# Tuning a minibinder against cytochrome b-c1 complex subunit 6

A phenylalanine, the first of two side by side on a helix, offered its ring to the binder at this site on mitochondrial cytochrome b-c1 complex subunit 6 from Saccharomycetales. Nearby lay other nonpolar side chains and an acidic patch.

Target sequence: MREECEKSESCHGYVHHFQECVERVQKEQEEEDYAHKAYKEDCVEEFFHLQHCINDCVAPKLFYKLK

Starting minibinder, 87 residues: PLSEAEIRRIKRKIRRILRKAVEVAQSENPDELEEEVRSELENVVRELLDKGEPYLAIAVLKFIAILVPDPKVIEIVQDVYDEFFGN

Predicted starting complex, target first:
């Protein structure tokens, strides 16, 4: 059910934005001076936006099945 | 559901954990740092479970391992997962 919501039309964009952020951060981490950077992107906002979308998708499906 | 204040606090904890996880990945002798990361990760997972958020707790564990895919960090994440969700 959560996996189904991750692939849904409503959450696909959030998955994409999160994945793009992760790719940027992983490439940044490979840089020689990464430890000394003043600012390091961390994708926490993108992560929570995605989790919120998944929860919104899952909640109606669970309540419908319980009735 | 988590309040906005609770979400902000959880975000701050996650950011601190990520910072320390990067330090673990970059350290040749990370033992104290590993214990700090483990303890803080356990704290976040326990808080989320206490607040009725088991799926978010699992998602946080996966997120840490995805963002800092160092073997030492992955081992910590797996240990914490097994502690709270394992058999």
């Amino acid at each position: 059910m959560r996996e189904e919501c991750e692939k849904s039309e409503s959450c696909h964009g959030y998955v994409h934005h999160f994945q793009e952020c992760v790719e940027r951060v992983q490439k940044e981490q490979e840089e020689e001076d990464y430890a000394h950077k003043a600012y390091k992107e961390d994708c926490v906002e993108e992560f929570f936006h995605l989790q919120h979308c998944i929860n919104d998708c899952v909640a109606p499906k669970l309540f419908y099945k319980l009735k | 559901p988590l309040s906005e204040a609770e979400i902000r606090r959880i975000k701050r904890k996650i950011r601190r954990i990520l910072r320390k996880a990067v330090e673990v990945a970059q350290s040749e002798n990370p033992d104290e740092l590993e214990e700090e990361v483990r303890s803080e990760l356990e704290n976040v997972v326990r808080e989320l479970l206490d607040k009725g958020e088991p799926y978010l707790a699992i998602a946080v564990l996966k997120f840490i391992a995805i963002l800092v895919p160092d073997p030492k960090v992955i081992e910590i994440v797996q240990d914490v997962y097994d502690e709270f969700f394992g058999n």

All structures and binding outcomes described here came from computation, and none was measured.

In the starting model, the binder's helix 1 laid Ile7, Lys11 and Ile14 against target Phe48, while Lys11 and Arg15 formed salt bridges with the acidic patch, Asp42 and Glu45. Helix 3 gathered Leu56, Ala59, Val60 and Phe63 around target Phe47. Each candidate was made from the incumbent, the best design so far, and compared with it. All swaps were in the binder.

## 1. Positions 56 and 60

Tryptophan in place of Leu56 and isoleucine in place of Val60, both on helix 3, left predicted affinity about the same. Leu56 had touched target Phe47, Phe48 and Gln51; the larger ring traded Phe47 for His52, while Ile60 stayed against Phe47. The extra bulk seemed to shift the packing without improving it, and neither swap was kept.

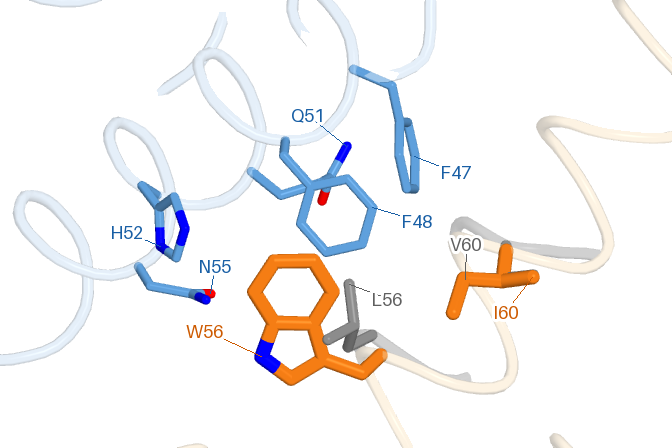
Tryptophan in place of Leu56 and isoleucine in place of Val60, with old side chains gray, new ones orange, and target Phe47, Phe48, Gln51, His52 and Asn55 blue. Throughout, dashed lines are the polar contacts of just the one model drawn; a bond that most other predictions lack is treated as absent in the text.

## 2. Positions 15 and 63

With methionine in place of Arg15 and tyrosine in place of Phe63, the candidate ranked far worse. Arg15 had paired with target Asp42 and Glu45, and Phe63 had nestled among target Phe18, Cys43, Val44 and Phe47. No reliable bound arrangement emerged, so the loss of a charge and the burial of a hydroxyl remained only possible causes.

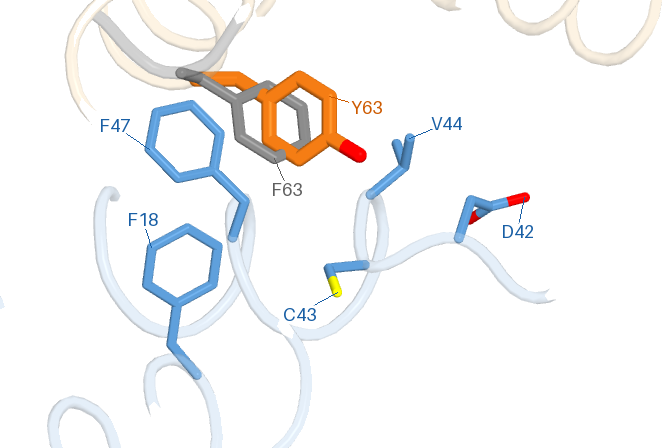
Tyrosine in place of Phe63, near target Phe18, Val44 and Phe47.

## 3. Positions 63 and 69

Isoleucine in place of Phe63 and glycine in place of Pro69 made predicted binding far weaker. Ile63 still met target Phe18 and Phe47 but missed Cys43 and Val44, suggesting that a short, branched side chain underfilled the site. Gly69 lost proline's faint touch on target Gln26 and may have loosened its loop.

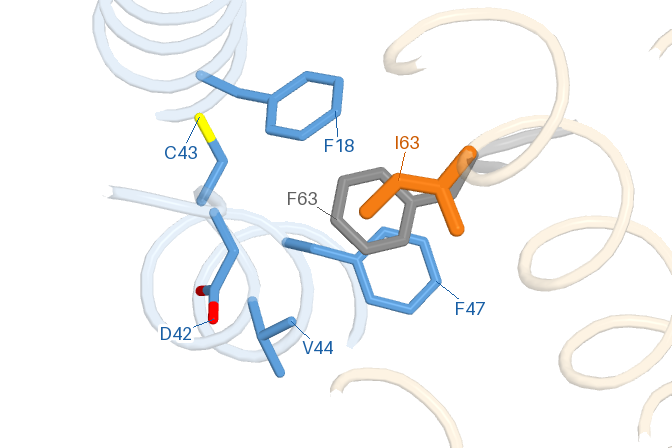
Isoleucine in place of Phe63, with target Phe18, Cys43, Val44 and Phe47.

## 4. Positions 56 and 63

Lysine in place of Leu56, together with histidine in place of Phe63, gave a far poorer predicted binder. Both original residues had rested on target phenylalanines. Polar replacements plausibly suited that oily surface badly, although the modelled complex was too uncertain to show where they went.

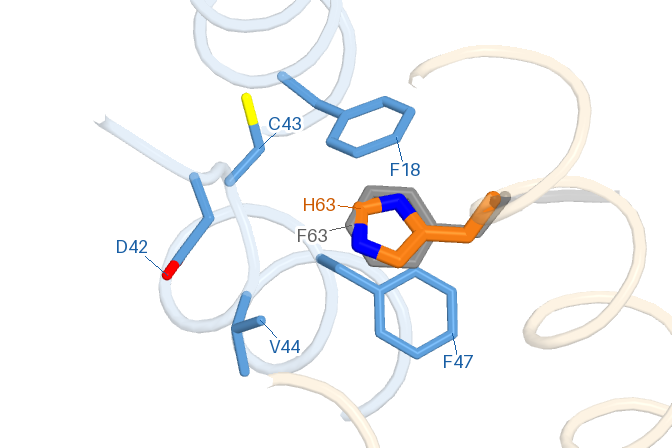
Histidine in place of Phe63, beside target Phe18, Val44 and Phe47.

## 5. Positions 59, 63 and 67

This candidate carried isoleucine in place of Ala59, tryptophan in place of Phe63 and glutamate in place of Leu67, and its predicted affinity was far lower. Trp63 kept the old ring's partners and Ile59 added target Gln51, but Glu67 lost leucine's backbone hydrogen bond to target Gln29. Binder Leu56 also left target Phe48, and binder Ile66 left target Val22. Crowding along helix 3, or a new negative charge near target Asp42, may have outweighed the salt bridge that binder Arg19 gained to that aspartate.

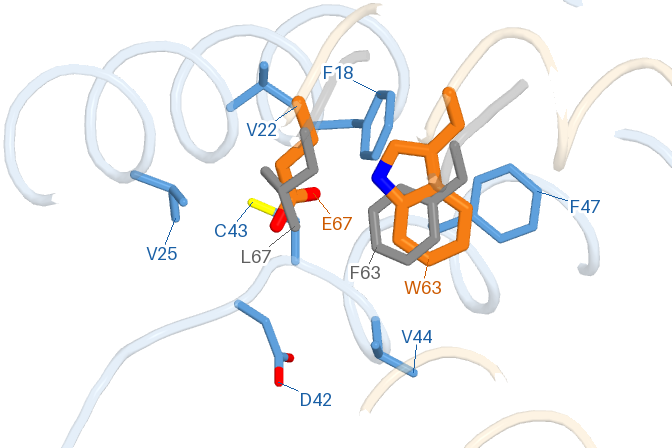
Glutamate in place of Leu67 and tryptophan in place of Phe63, with target Phe18, Val22, Val25, Asp42 and Phe47.

## 6. Positions 55 and 63

Aspartate in place of Tyr55 and isoleucine in place of Phe63 ranked far worse as a pair. Position 55, on helix 3, still touched target Arg2, but the new acid made no salt bridge with it. Ile63 again fell short of target Cys43 and Val44, and binder Leu56 lost target Gln51, pointing to thinner packing.

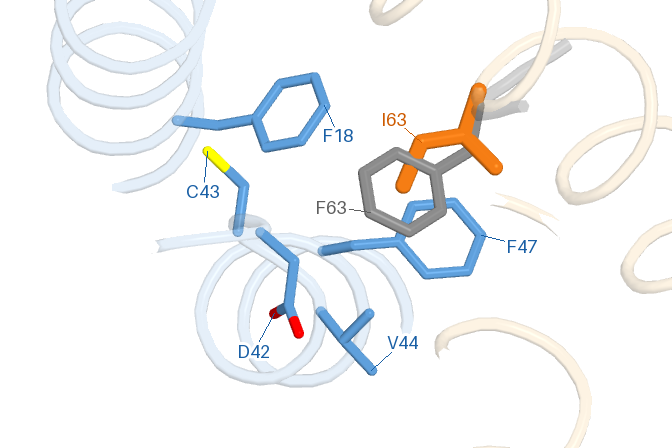
Isoleucine in place of Phe63, near target Phe18, Cys43, Val44 and Phe47.

## 7. Positions 11 and 55

With aspartate in place of Lys11 and methionine in place of Tyr55, predicted binding was far weaker. Lys11 had lain across target Val44 and Phe48 while pairing with Glu45, and Tyr55 had leaned on target Arg2. The candidate could not be placed with confidence. Repulsion between Asp11 and the acidic patch was a reasonable, untested explanation.

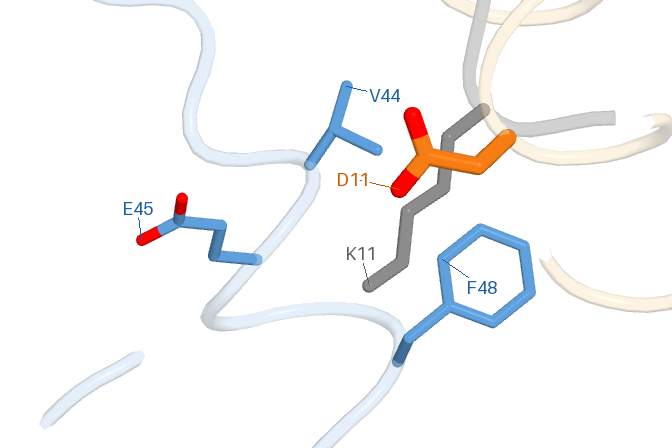
Aspartate in place of Lys11, with target Val44, Glu45 and Phe48.

## 8. Positions 63 and 69

Methionine in place of Phe63 and phenylalanine in place of Pro69 lowered predicted affinity. Though flexible and nonpolar, Met63 reached only target Phe18 and Phe47, giving up Cys43 and Val44. Phe69 merely grazed target Gln26, as proline had, and apparently offered nothing in return.

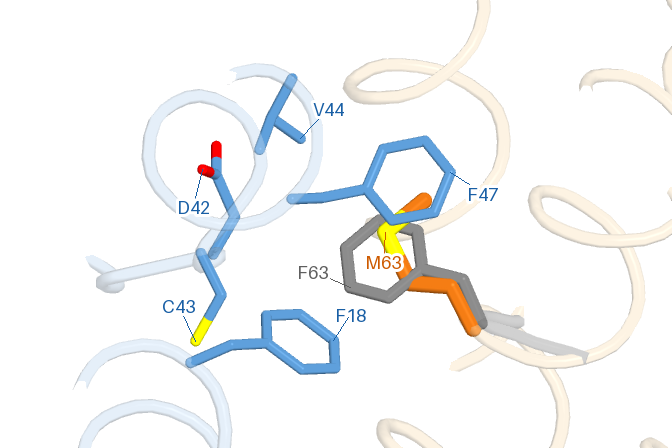
Methionine in place of Phe63, beside target Phe18, Cys43, Val44 and Phe47.

## 9. Positions 10, 26 and 63

Asparagine in place of Ile10, leucine in place of Gln26 and methionine in place of Phe63 produced a poorer predicted binder. On helix 1, Asn10 lost a marginal contact with target Phe48, while Leu26 settled against target Ala35. Met63 again missed target Cys43 and Val44, a likely contributor. The starting design remained the incumbent.

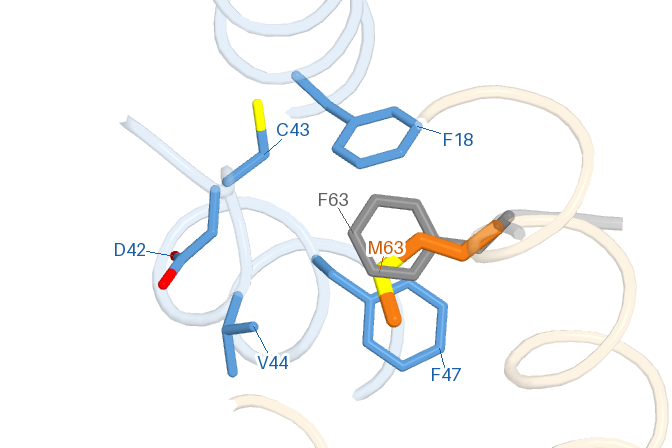
Methionine in place of Phe63, with target Phe18, Cys43, Val44 and Phe47.

## 10. Positions 7 and 66

With glutamate in place of Ile7 and glutamine in place of Ile66, the candidate ranked better. Glu7 preserved the contact with target Phe48 and added a hydrogen bond to target His52; glutamate's carbon stem can lie on a ring while its tip accepts such a bond. Gln66, on helix 3, lost the packing on target Val22 but kept the backbone hydrogen bond to target Gln26. The new bond may have helped, though neither swap was tested alone. Both were carried forward.

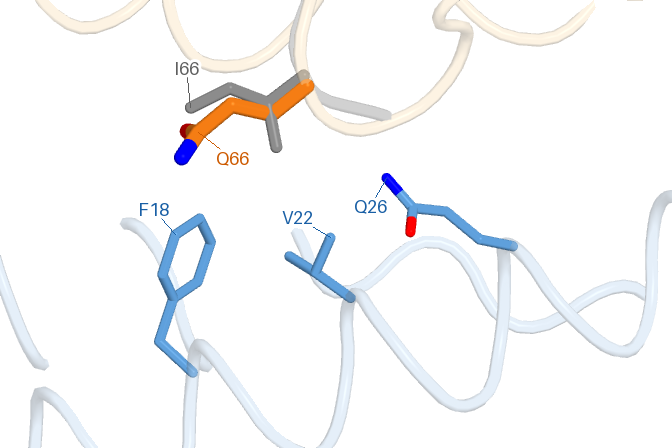
Glutamine in place of Ile66, near target Phe18, Val22 and Gln26.

## 11. Positions 26, 67 and 71

Arginine in place of Gln26, valine in place of Leu67 and serine in place of Pro71 made predicted binding stronger. Where glutamine had only brushed the target, the longer Arg26 lay against target Tyr34 and hydrogen-bonded to the backbone of target Gln29. Val67 shed leucine's packing but retained its backbone hydrogen bond, and Ser71, on helix 4, made no lasting contact. Binder Gln66 now met target Phe18, and binder Pro69 met target Gln26, suggesting that this end of the interface had resettled. The candidate became the incumbent.

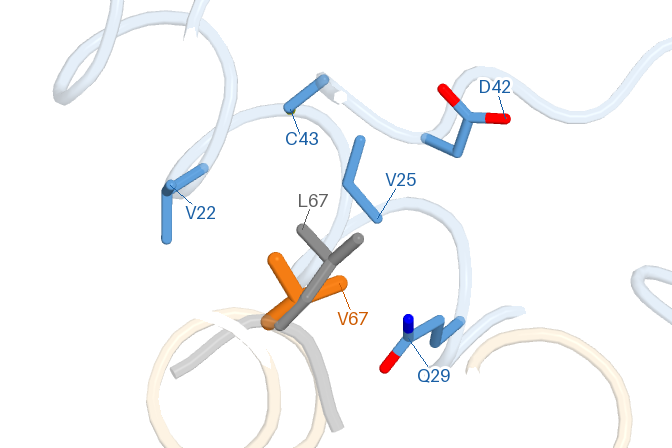
Valine in place of Leu67, with target Val22, Val25, Gln29 and Asp42.

## 12. Positions 26, 56 and 63

Leucine in place of Arg26, tryptophan in place of Leu56 and valine in place of Phe63 gave lower predicted affinity. Leu26 touched target Tyr34 and Ala35 but could not supply arginine's hydrogen bond. The small Val63 lost target Cys43 and Val44. Trp56 added target Gln51, seemingly too little to compensate.

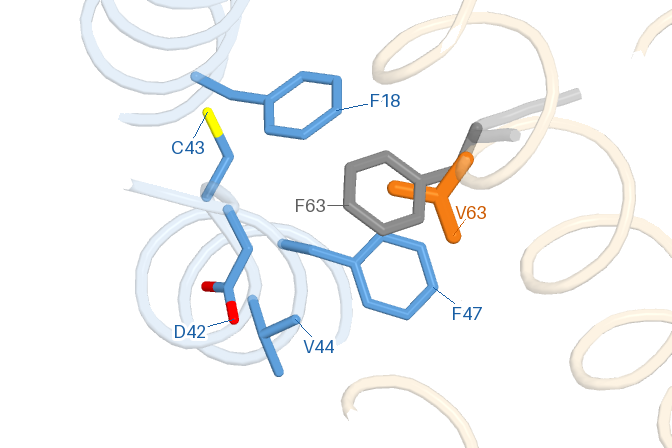
Valine in place of Phe63, beside target Phe18, Cys43, Val44 and Phe47.

## 13. Positions 14, 55 and 69

A candidate with threonine in place of Ile14, leucine in place of Tyr55 and lysine in place of Pro69 ranked worse. The smaller, polar Thr14 no longer covered target Phe48, and Lys69 only skimmed target Gln26, where proline had packed. Leu55 stayed on target Arg2. Looser packing at both helix 1 and the loop could have accounted for the decline.

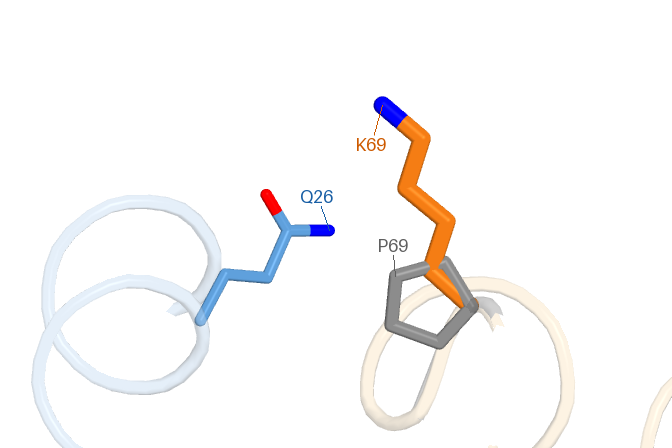
Lysine in place of Pro69, near target Gln26.

## 14. Positions 11 and 26

Tyrosine in place of Lys11 and alanine in place of Arg26 yielded a far poorer predicted binder. Tyr11 touched the same residues as lysine but lacked its salt bridge to target Glu45, and binder Arg15 lost its own bridge to that acid. Ala26 was too short for target Gln29 and Tyr34. Packing alone apparently could not replace these polar links.

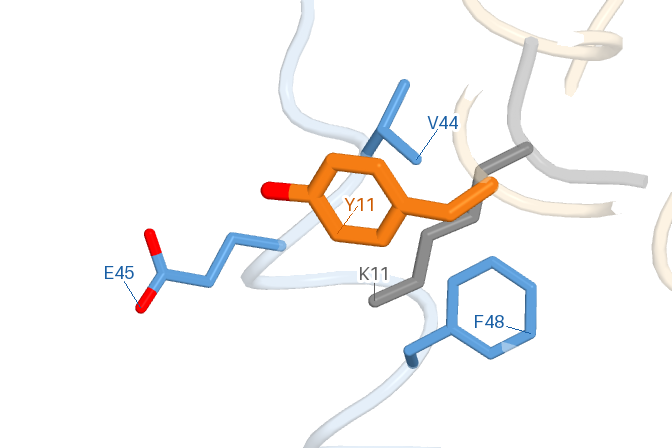
Tyrosine in place of Lys11, with target Val44, Glu45 and Phe48.

## 15. Positions 1 and 14

With serine in place of Pro1 and leucine in place of Ile14, predicted affinity was higher. The binder's first residue stayed clear of the target, and Leu14 rested on target Phe48 just as isoleucine had. The contacts did not explain the gain, though leucine's greater preference for helices might have contributed. Both swaps joined the incumbent.

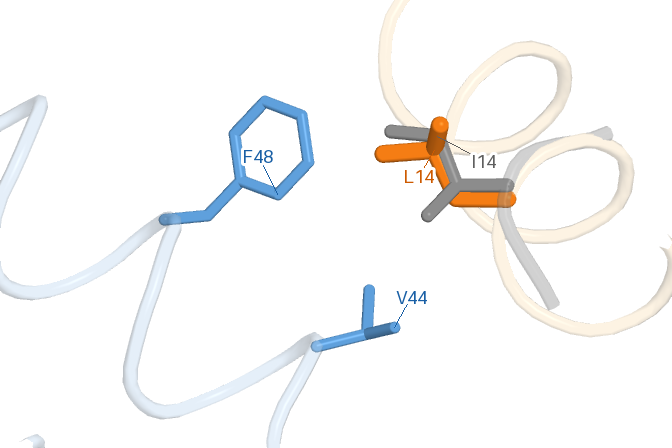
Leucine in place of Ile14, beside target Val44 and Phe48.

## 16. Positions 45 and 51

Isoleucine in place of Val45 and leucine in place of Lys51 left the ranking essentially unchanged. Both sat on helix 2, without steady target contact before or after, so their added nonpolar surface presumably had no partner there. The incumbent stood.

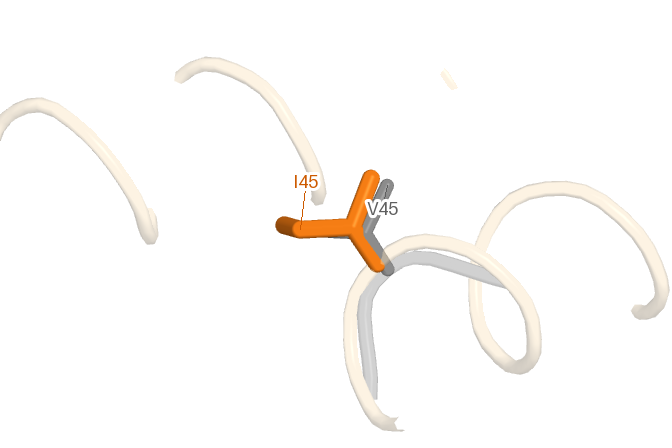
Isoleucine in place of Val45, with no target residue close enough to draw.

## 17. Positions 31 and 39

Glycine in place of Asp31 and arginine in place of Ser39 gave a comparable predicted binder. Neither helix 2 position engaged the target in either form. Glycine's flexibility and arginine's charge appeared to be tolerated, but the swaps were not retained.

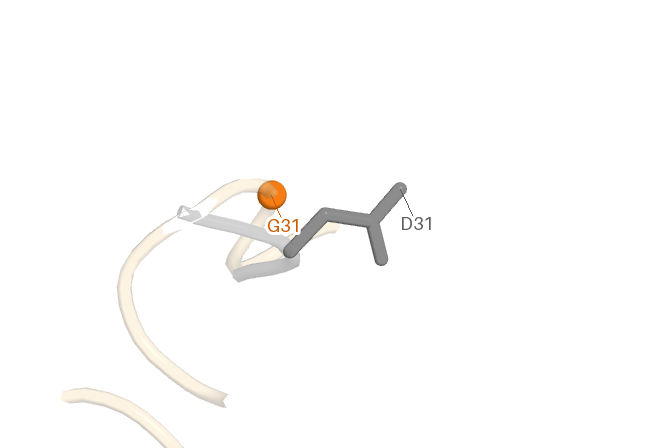
Glycine in place of Asp31, with no target residue nearby.

## 18. Positions 35 and 42

With arginine in place of both Glu35 and Glu42, predicted binding held about level. These charge reversals on helix 2 created no target contact, suggesting that positive charge did little away from the acidic patch. The incumbent was kept.

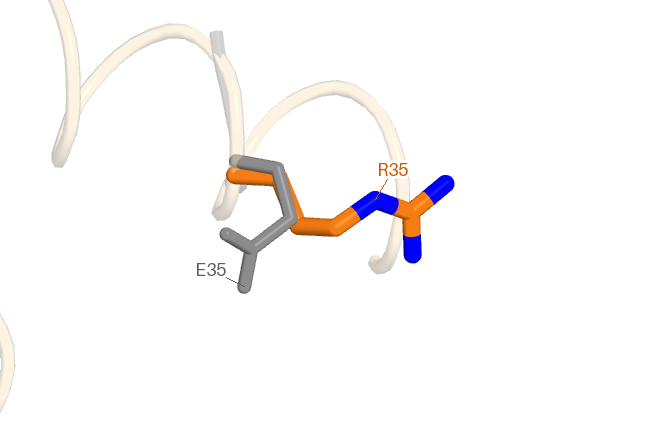
Arginine in place of Glu35, with no target residue in range.

## 19. Positions 10, 15 and 59

Tryptophan in place of Ile10, histidine in place of Arg15 and leucine in place of Ala59 made predicted binding far weaker. Trp10, like isoleucine, hardly reached target Phe48. His15 offered a hydrogen bond to target Asp42 where arginine had formed salt bridges to Asp42 and Glu45. Leu59 stayed on target Phe47, but binder Leu56 lost target Phe47, Phe48 and Gln51, perhaps displaced by its bulkier neighbour. The swaps were discarded.

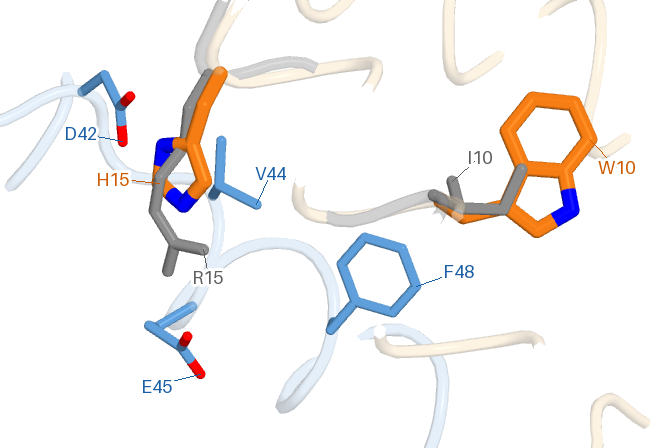
Histidine in place of Arg15 and tryptophan in place of Ile10, with target Asp42, Val44, Glu45 and Phe48.

## What the target wanted

The best design overall was candidate 15, which ranked far better than the start. Its swaps, accumulated from candidates 10, 11 and 15, gave it Ser1, Glu7, Leu14, Arg26, Gln66, Val67 and Ser71.

Final sequence: SLSEAEERRIKRKLRRILRKAVEVARSENPDELEEEVRSELENVVRELLDKGEPYLAIAVLKFIAQVVPDSKVIEIVQDVYDEFFGN

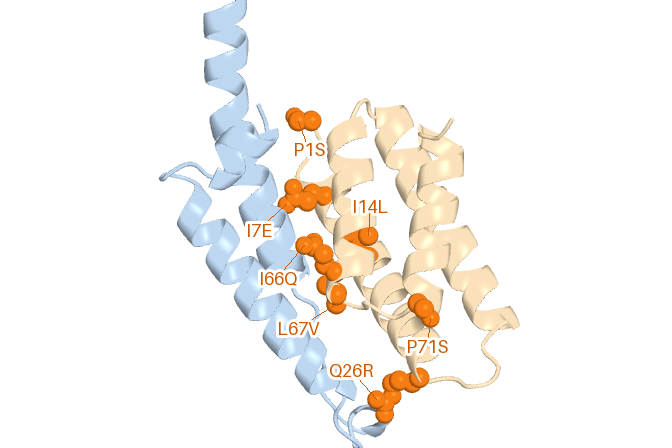
The whole final complex, with the target pale blue, the binder pale orange and side chains that differ from the start as orange spheres.

The predictions favored a nonpolar core built around binder Phe63, whose ring spanned target Phe18, Cys43, Val44 and Phe47. Every candidate that replaced it, whether with something smaller, larger or more polar, ranked worse. That pattern suggested a close fit, although other swaps always came along. Around it, the favored design covered target Phe47 and Phe48 with modest aliphatic side chains: Leu14, Leu56, Ala59 and Val60.

Beside the core, the predictions favored long, positive side chains at binder positions 11 and 15, facing the acidic patch. At the edges they favored residues able both to pack and to hydrogen-bond, with Glu7 meeting target Phe48 and His52, and Arg26 meeting target Tyr34 and Gln29. Swaps on helix 2 made little difference. The changes to avoid, judging from the poorer predicted binders, were replacing Phe63, removing the charge at 11 or 15, enlarging Ala59, and putting polar side chains into the core.